# Minibinder interface design against TsaE

The target is tRNA threonylcarbamoyladenosine biosynthesis protein TsaE from Bdellovibrionales.

Target sequence: MSDKKSLFQFEVDQISDYQKIIHAMKAFLSVKTCVLLHGDLAAGKTTFVQEFCRSFAIENVSSPTFSIHQSYKNTQIQIDHFDLYRLENAEDIETSGLWDVFAKDRGLIFIEWPSRIEIQDLPLDWKLFDVQFQVVSGEKRIVTVNLLN

Starting binder sequence: LNPFQEFVLEMYNKYGEEFLDEVPKMQEAYEEFSRENSDLSEEEFYEKSLKFLEKLKKEYEEKNQ

The predicted pose of the binder on its target:
């Protein structure tokens, strides 16, 4: 009986280990996919997004911690990367353009610090991944991938 | 889950993380299979999909045995 579906769990010691996570997740992507990234500062969330983008041949990905939103596009895919850490209220979220991105008919959205929003407010027609980064020691992480819907 | 996604989970559970490196190639193959068989009924497509995925499984096992 699955409900909230736990799909994969990975031990990550180096950046190249993200490739197996990305390969697995790509088989489960839909036309509208949102990836919620949980974890403390420096847990590897932004690096994971950079590697995900690189798998679509999108380079030069920068952190959106200060800019809030970074957008990347090529002939295959539109990727929007949000970091909600600095946002405090619903008006901040509205101004960030997050809801405008969810209004599109396709795309891949990464959201760092998703606790700033209510998950139940996310549109029902988007596939939702929940990815948890847990620092174990030094460079080691445990990354757990769940499918919420 | 669609048949390919269930296949991926089955193979991950059986062979572990190393199987996942093959997923991109297998996904492309499954998509090509789907295009080549787009004129089949749903029932025929499903049955042929299972045979195709069994072929992928067998090829993986031979390569990695």
């Amino acid at each position: 009986m699955s409900d909230k579906k736990s799909l994969f769990q990975f031990e990550v010691d180096q950046i190249s280990d993200y490739q197996k996570i990305i390969h697995a997740m790509k088989a489960f992507l839909s036309v509208k996919t949102c990836v919620l990234l949980h974890g403390d500062l420096a847990a590897g969330k932004t690096t994971f997004v950079q590697e995900f983008c690189r798998s679509f041949a999108i380079e030069n990905v920068s952190s959106p911690t200060f800019s809030i939103h970074q957008s990347y596009k090529n002939t295959q895919i539109q990727i929007d990367h949000f970091d909600l850490y600095r946002l405090e209220n619903a008006e901040d979220i509205e101004t960030s353009g997050l809801w405008d991105v969810f209004a599109k008919d396709r795309g891949l959205i990464f959201i760092e610090w998703p606790s700033r929003i209510e998950i139940q407010d996310l549109p029902l027609d988007w596939k939702l991944f929940d990815v948890q980064f847990q620092v174990v020691s030094g460079e080691k992480r445990i990354v757990t991938v769940n499918l919420l819907n | 889950l669609n048949p390919f996604q269930e296949f991926v989970l089955e193979m991950y559970n059986k062979y572990g993380e190393e199987f996942l490196d093959e997923v991109p190639k297998m996904q492309e193959a499954y998509e090509e299979f789907s295009r080549e068989n787009s004129d089949l009924s749903e029932e025929e497509f499903y049955e042929k999909s299972l045979k195709f995925l069994e072929k992928l499984k067998k090829e993986y096992e031979e390569k990695n045995q």

All structures and binding changes described here are computed predictions, not measurements.

## Helix 1 and the neighbouring face of helix 2

Round 1 makes the swap Y15H in the starting design, which is the first baseline. Binder Tyr15, in helix 1, has no lasting contact with the target. The modelled interface is essentially unchanged. His15 makes no lasting contact either, which probably explains the indifference, and the swap is not kept.

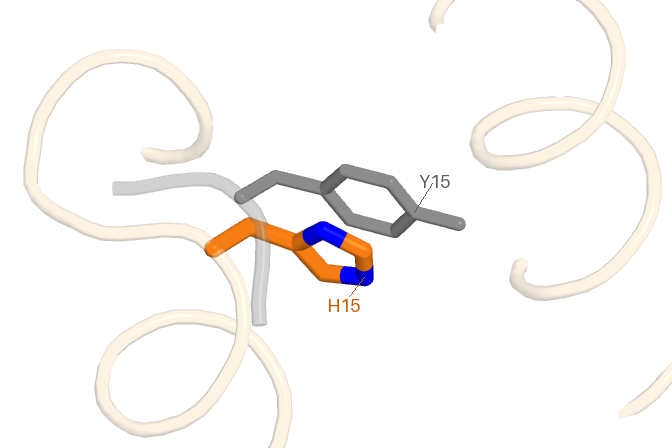
Y15H, with the old side chain in gray and the new one in orange; target residues, blue in close-ups, are too distant to appear here. Here and below, any dashes link polar atoms that lie close in one sampled model; the text counts only contacts that most of the models share.

Round 2 combines Q5H/V8F/E17K/Q27R. In binder helix 1, Gln5 hydrogen-bonds to the backbone of target Ala27, and both Gln5 and Val8 rest against target Phe28. In helix 2, Glu17 touches target Phe10 and Lys20, while Gln27 touches target Ala27. The variant comes out far behind in the prediction, with no reliable placement on the target. A lost hydrogen bond, crowding by the new ring or repulsion between lysines could each contribute.

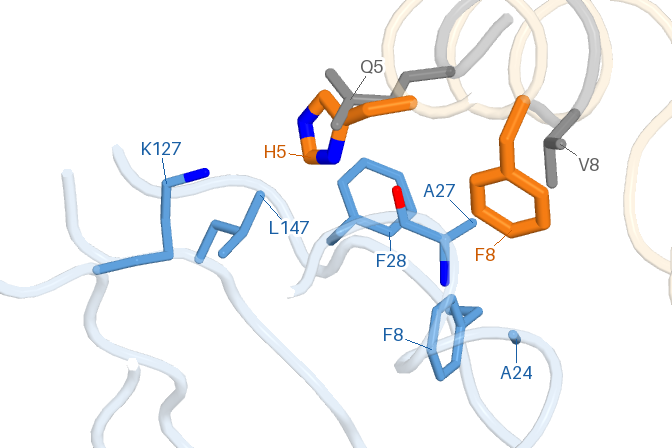
Q5H and V8F, with target residues including Phe8, Ala24, Ala27 and Phe28.

Round 3 tries Q5L alone, replacing the amide that bonds to target Ala27 and lies against target Phe28. The modelled interface deteriorates sharply, and no dependable binding mode emerges. Leucine is similar in size but its side chain cannot hydrogen-bond, suggesting that the link to the target backbone helps position the binder.

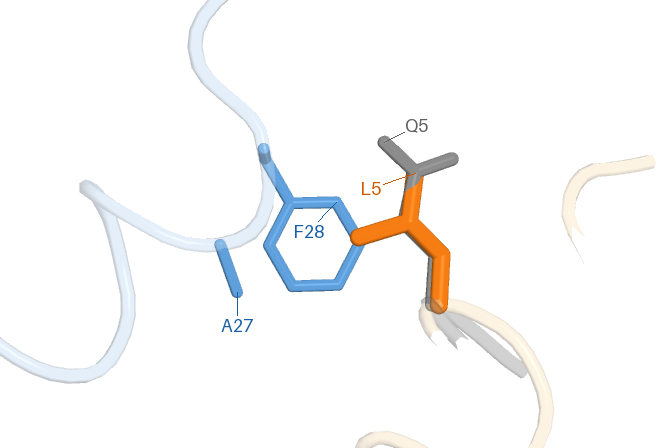
Q5L, laid onto the baseline's pose, beside target Ala27 and Phe28.

In round 4, L9M alters a helix 1 leucine that nestles against target Leu7, Phe8 and Phe28. The prediction is about level with the baseline. Binder Met9 reaches the same residues, so this greasy patch seems to accept a more flexible hydrophobic chain without rewarding it. The leucine stays.

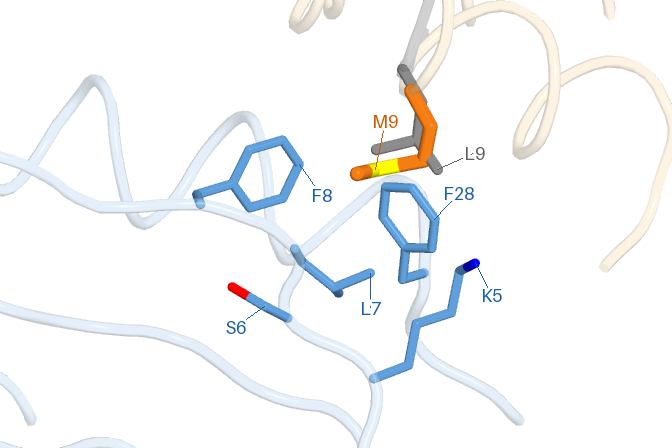
L9M, with target residues including Leu7, Phe8 and Phe28.

Round 5 applies L20Q to helix 2, where binder Leu20 sits against target Phe8, Phe10 and Ala24. This design comes out behind in the prediction. Its position on the target is uncertain, but a plausible cause is the cost of burying a long polar side chain among nonpolar groups.

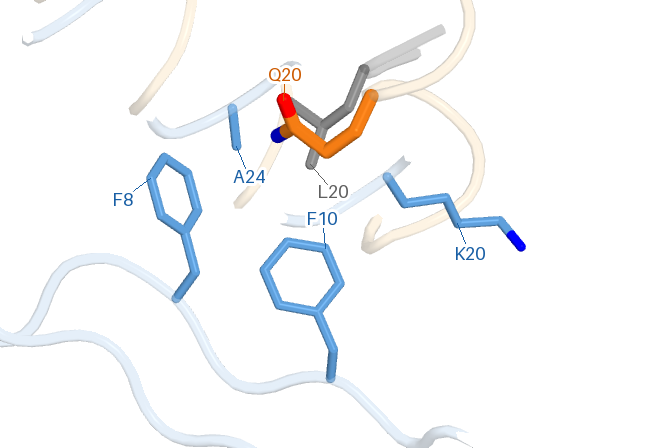
L20Q near target Phe8, Phe10, Lys20 and Ala24.

## Behind the contact face

Round 6 tests R35Q farther along helix 2, where binder Arg35 has no persistent partner on the target. The modelled interface holds steady, and the baseline stands. Gln35 has no partner either. Binder Leu1 picks up a contact with target Lys5, to no evident benefit.

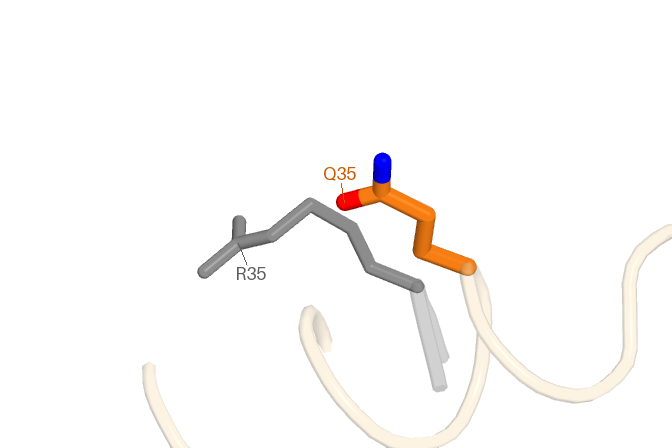
R35Q, with no target residue near enough to draw.

Round 7 makes L56F in helix 3, at a leucine with no stable target contact. The modelled interface improves, and this variant becomes the baseline. Binder Phe56 also stays off the target, so the contacts do not explain the gain. Altered packing among the binder's own helices is one possibility.

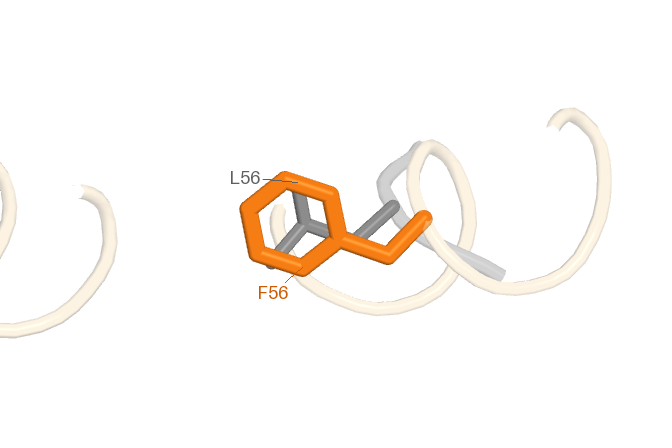
L56F, with no target residue within drawing range.

## The target's aromatic patch and its rim

Round 8 brings together L9I/E18Q/D21E/V23I. Binder Leu9 lies on target Leu7, Phe8 and Phe28. In helix 2, Glu18 grazes target Lys20, Asp21 forms a salt bridge with that lysine, and Val23 just reaches target His23 and Ala27. The prediction shows no real difference, so the set is dropped.

Binder Ile9 loses target Phe8, Gln18 has no regular partner, and Glu21 touches target Lys20 without the salt bridge. Meanwhile binder Ile23 settles against target His23 and Ala24, and binder Glu17 takes over the bridge to the lysine. Gains and losses may cancel.

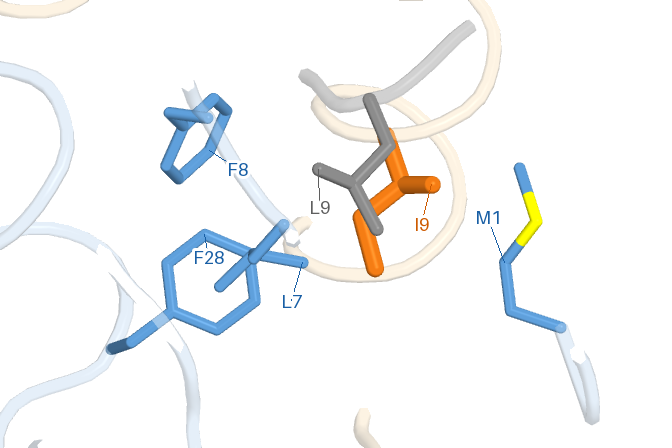
L9I with target Met1, Leu7, Phe8 and Phe28.

Round 9 uses Q5K, again replacing the glutamine that meets target Phe28 and the backbone of target Ala27. The variant falls far behind in the prediction and finds no convincing docked arrangement. Lysine can donate hydrogen bonds, but its extra length and charge apparently make it a poor substitute for the neutral amide.

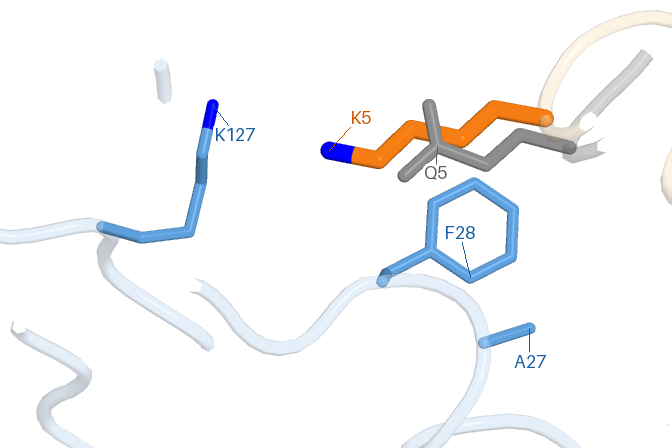
Q5K near target Ala27, Phe28 and Lys127.

In round 10, L1E changes the binder's first residue, a loop leucine leaning on target Phe28. The modelled interface deteriorates. Glu1 keeps no hold on the target, and a new salt bridge from binder Glu17 to target Lys20 does not compensate. A carboxylate probably prefers water to covering an aromatic ring.

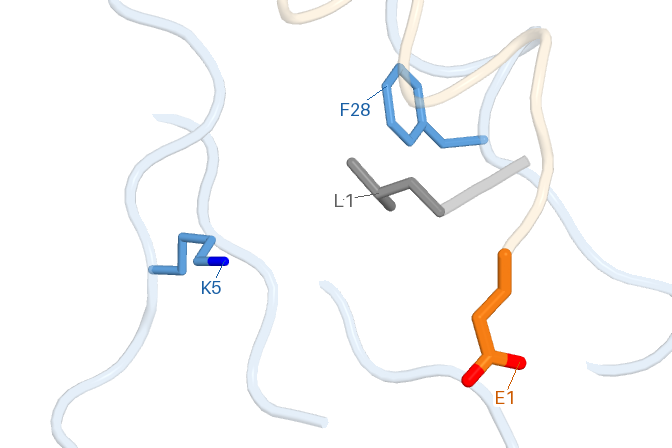
L1E beside target Lys5 and Phe28.

Round 11 makes E18M at the helix 2 glutamate that only brushes target Lys20. The design comes out behind in the prediction. Binder Met18 finds no lasting contact. The glutamate may offer a charge attraction to the lysine that does not require close packing.

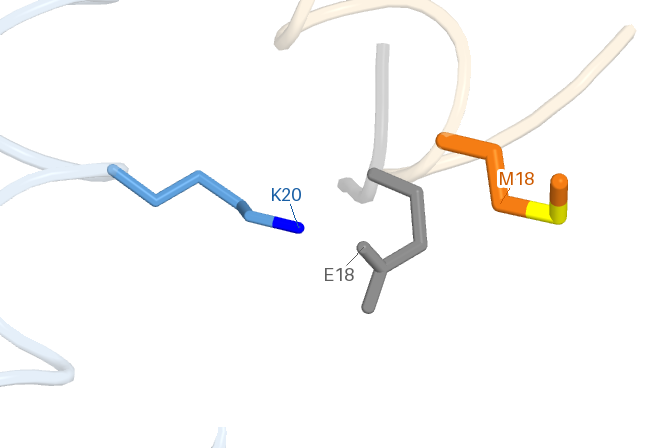
E18M with target Lys20.

## The target's strand edge

Round 12 combines Y12F/E17D/P24G. Binder Tyr12, in helix 1, rests on target Phe8 and hydrogen-bonds to the backbone of target Gln9. Binder Glu17 touches target Phe10 and Lys20, and binder Pro24 touches target His23. The modelled interface deteriorates severely.

Phe12 contacts target Phe8 and Phe10 but lacks the hydrogen bond, Asp17 retains only target Phe10, and Gly24 loses touch with the target. The salt bridge from binder Asp21 to target Lys20 also disappears. These losses probably add up, though this round cannot apportion them.

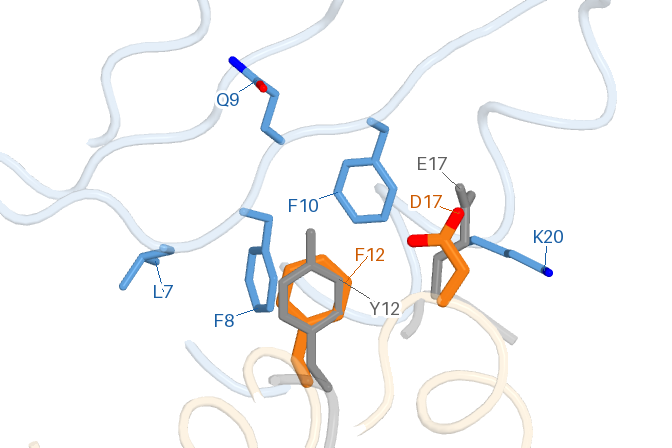
Y12F and E17D with target Leu7, Phe8, Gln9, Phe10 and Lys20.

Round 13 isolates Y12F, removing only the hydroxyl from the tyrosine that meets target Phe8 and Gln9. The prediction puts it behind the baseline, though by less than the triple swap. Binder Phe12 again lies against target Phe8 and Phe10. Ring packing thus seems unable to replace the hydrogen bond to the strand's backbone.

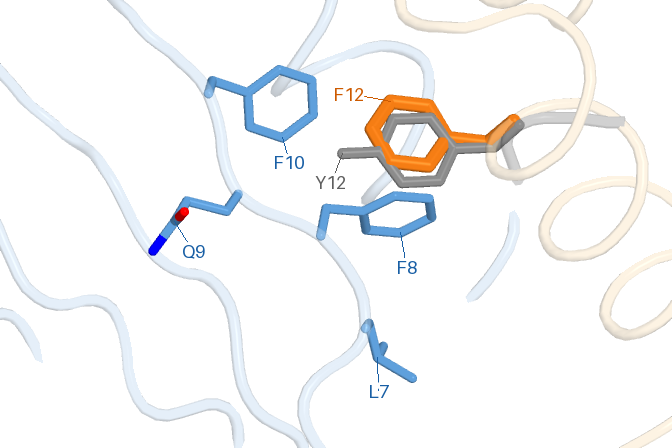
Y12F alongside target Leu7, Phe8, Gln9 and Phe10.

## Helix 2 against target Phe10 and Lys20

Round 14 tries L20A. In the current baseline, binder Leu20 touches target Phe8, Phe10, Lys20 and Ala24. The two designs come out roughly even in the prediction, and leucine is retained.

Binder Ala20 keeps only target Phe10 and Lys20. Elsewhere, binder Leu1 reaches target Lys5, binder Tyr12 reaches target Phe10, and binder Glu17 hydrogen-bonds to the backbone of target Glu11. A small resettling of the binder may offset the lost bulk.

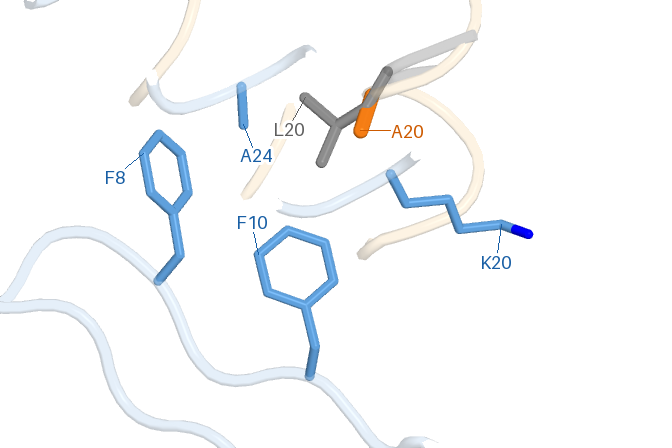
L20A with target Phe8, Phe10, Lys20 and Ala24.

Round 15 applies E17P/L20T/D21L to the early part of helix 2. Binder Glu17 and Leu20 both touch target Phe10 and Lys20, and the leucine also meets target Phe8 and Ala24. Binder Asp21 supplies the salt bridge to target Lys20. The variant comes out ahead in the prediction, and all three swaps enter the baseline.

Thr20 fits against target Phe10, Lys20 and Ala24 and adds a hydrogen bond to the lysine's backbone. Pro17 rests on target Phe10 and Leu21 on target Lys20, whose salt bridge passes to binder Glu18. Binder Gln27 stops packing against target Ala27. Threonine's mix of polar and nonpolar contact may help, as may proline's rigidity near the start of a helix, but no swap can be credited alone.

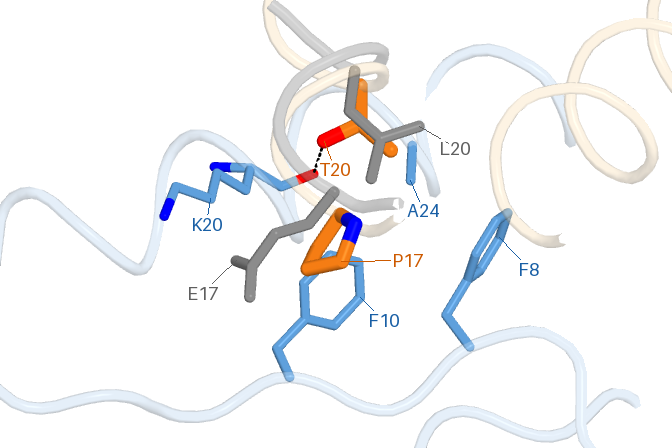
L20T and E17P with target Phe8, Phe10, Lys20 and Ala24.

In round 16, T20S takes a methyl group from the threonine that touches target Phe10 and Ala24 and bonds to target Lys20. The modelled interface deteriorates greatly. Binder Ser20 preserves the hydrogen bond and its contacts with target Lys20 and Ala24, but loses target Phe10. Nonpolar contact with that ring seems to matter more than size, since leucine, alanine and threonine all provide it.

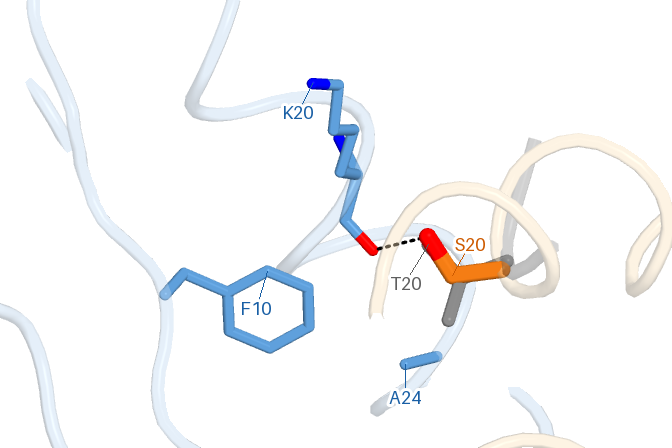
T20S beside target Phe10, Lys20 and Ala24.

## Along the target helix from His23 to Phe28

Round 17 combines Q5W/V8I/Y12W/V23S. Binder Gln5 bonds to target Ala27 and touches target Phe28, while binder Val8 now lies on target Phe8 and Phe28. Binder Tyr12 bonds to target Gln9 and touches target Phe8, and binder Val23 meets target His23. The design lands far behind in the prediction, without a trustworthy binding geometry. The bulky tryptophans may disrupt both backbone hydrogen bonds, although their effects cannot be separated from those of the other swaps.

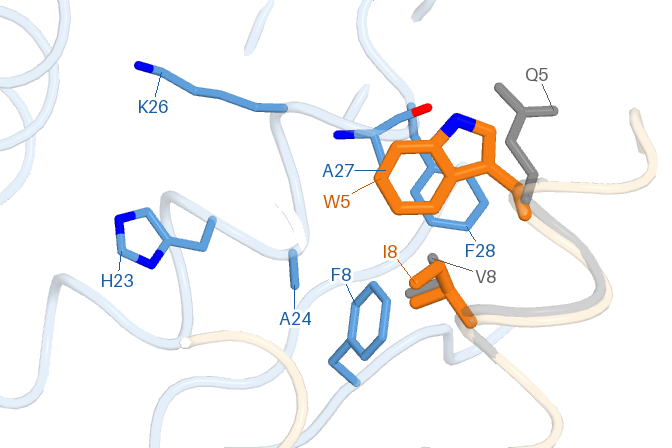
Q5W and V8I, laid onto the baseline's pose, with target residues including Phe8, His23, Ala27 and Phe28.

Round 18 combines P24T/Q27L/D39G/F56L. In helix 2, binder Pro24 touches target His23 and binder Gln27 hydrogen-bonds to the backbone of target Lys26. The binder's loop residue Asp39 and helix 3 residue Phe56 have no lasting target contact. The modelled interface improves, and the set is kept.

Thr24 both touches and hydrogen-bonds to target His23, while Leu27 only skims target Lys26 and Ala27. Gly39 and the restored Leu56 stay off the target, and binder Leu21 gains contact with target Gln19. Pairing a hydroxyl with the histidine ring is a plausible source of the gain, but P24T is not tested alone.

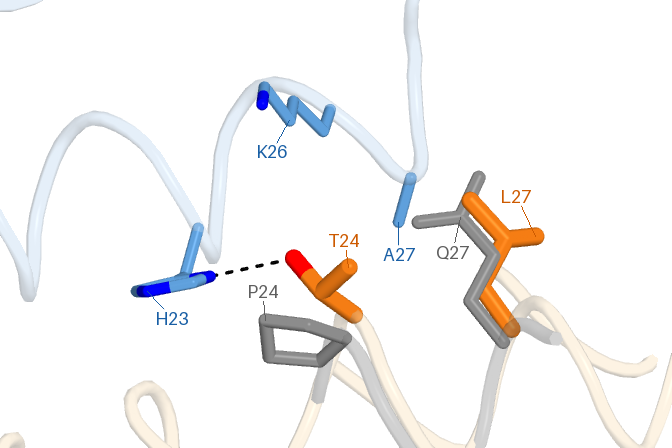
P24T and Q27L with target His23, Lys26 and Ala27.

## The whole interface

The round 18 design is the best overall and comes out far ahead of the start in the prediction, with a confidently modelled interface. Its net changes are E17P/L20T/D21L/P24T/Q27L/D39G.

Final binder sequence: LNPFQEFVLEMYNKYGPEFTLEVTKMLEAYEEFSRENSGLSEEEFYEKSLKFLEKLKKEYEEKNQ

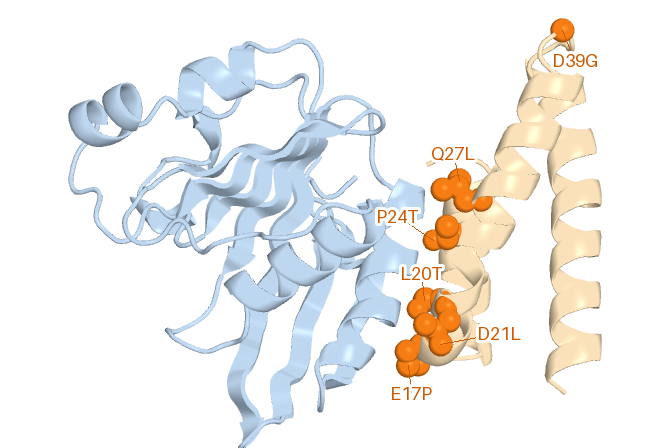
The final complex, with the target in pale blue, the binder in pale orange and side chains that differ from the start as orange spheres.

On helix 1, the predictions favor hydrophobic packing flanked by hydrogen bonds to the target backbone. Binder Gln5 bonds to target Ala27, and binder Tyr12 to target Gln9. The binder's Val8 and Leu9, helped by Leu1 and Phe4, cover the target surface formed by Leu7, Phe8, Ala27 and Phe28. Methionine is also tolerated at binder position 9.

On helix 2, they favor compact residues that combine packing with hydrogen bonding: Thr20 against target Phe10 and the backbone of target Lys20, and Thr24 against target His23. Binder Pro17, Leu21 and Val23 add nonpolar contact, while binder Glu18 pairs with target Lys20. The new residues on this helix are supported mainly as groups.

The predictions argue against replacing binder Gln5, removing the hydroxyl of Tyr12, putting glutamate at position 1 or exchanging Glu18 for methionine. At binder position 20, they disfavor glutamine and serine and prefer a side chain that keeps nonpolar contact with target Phe10.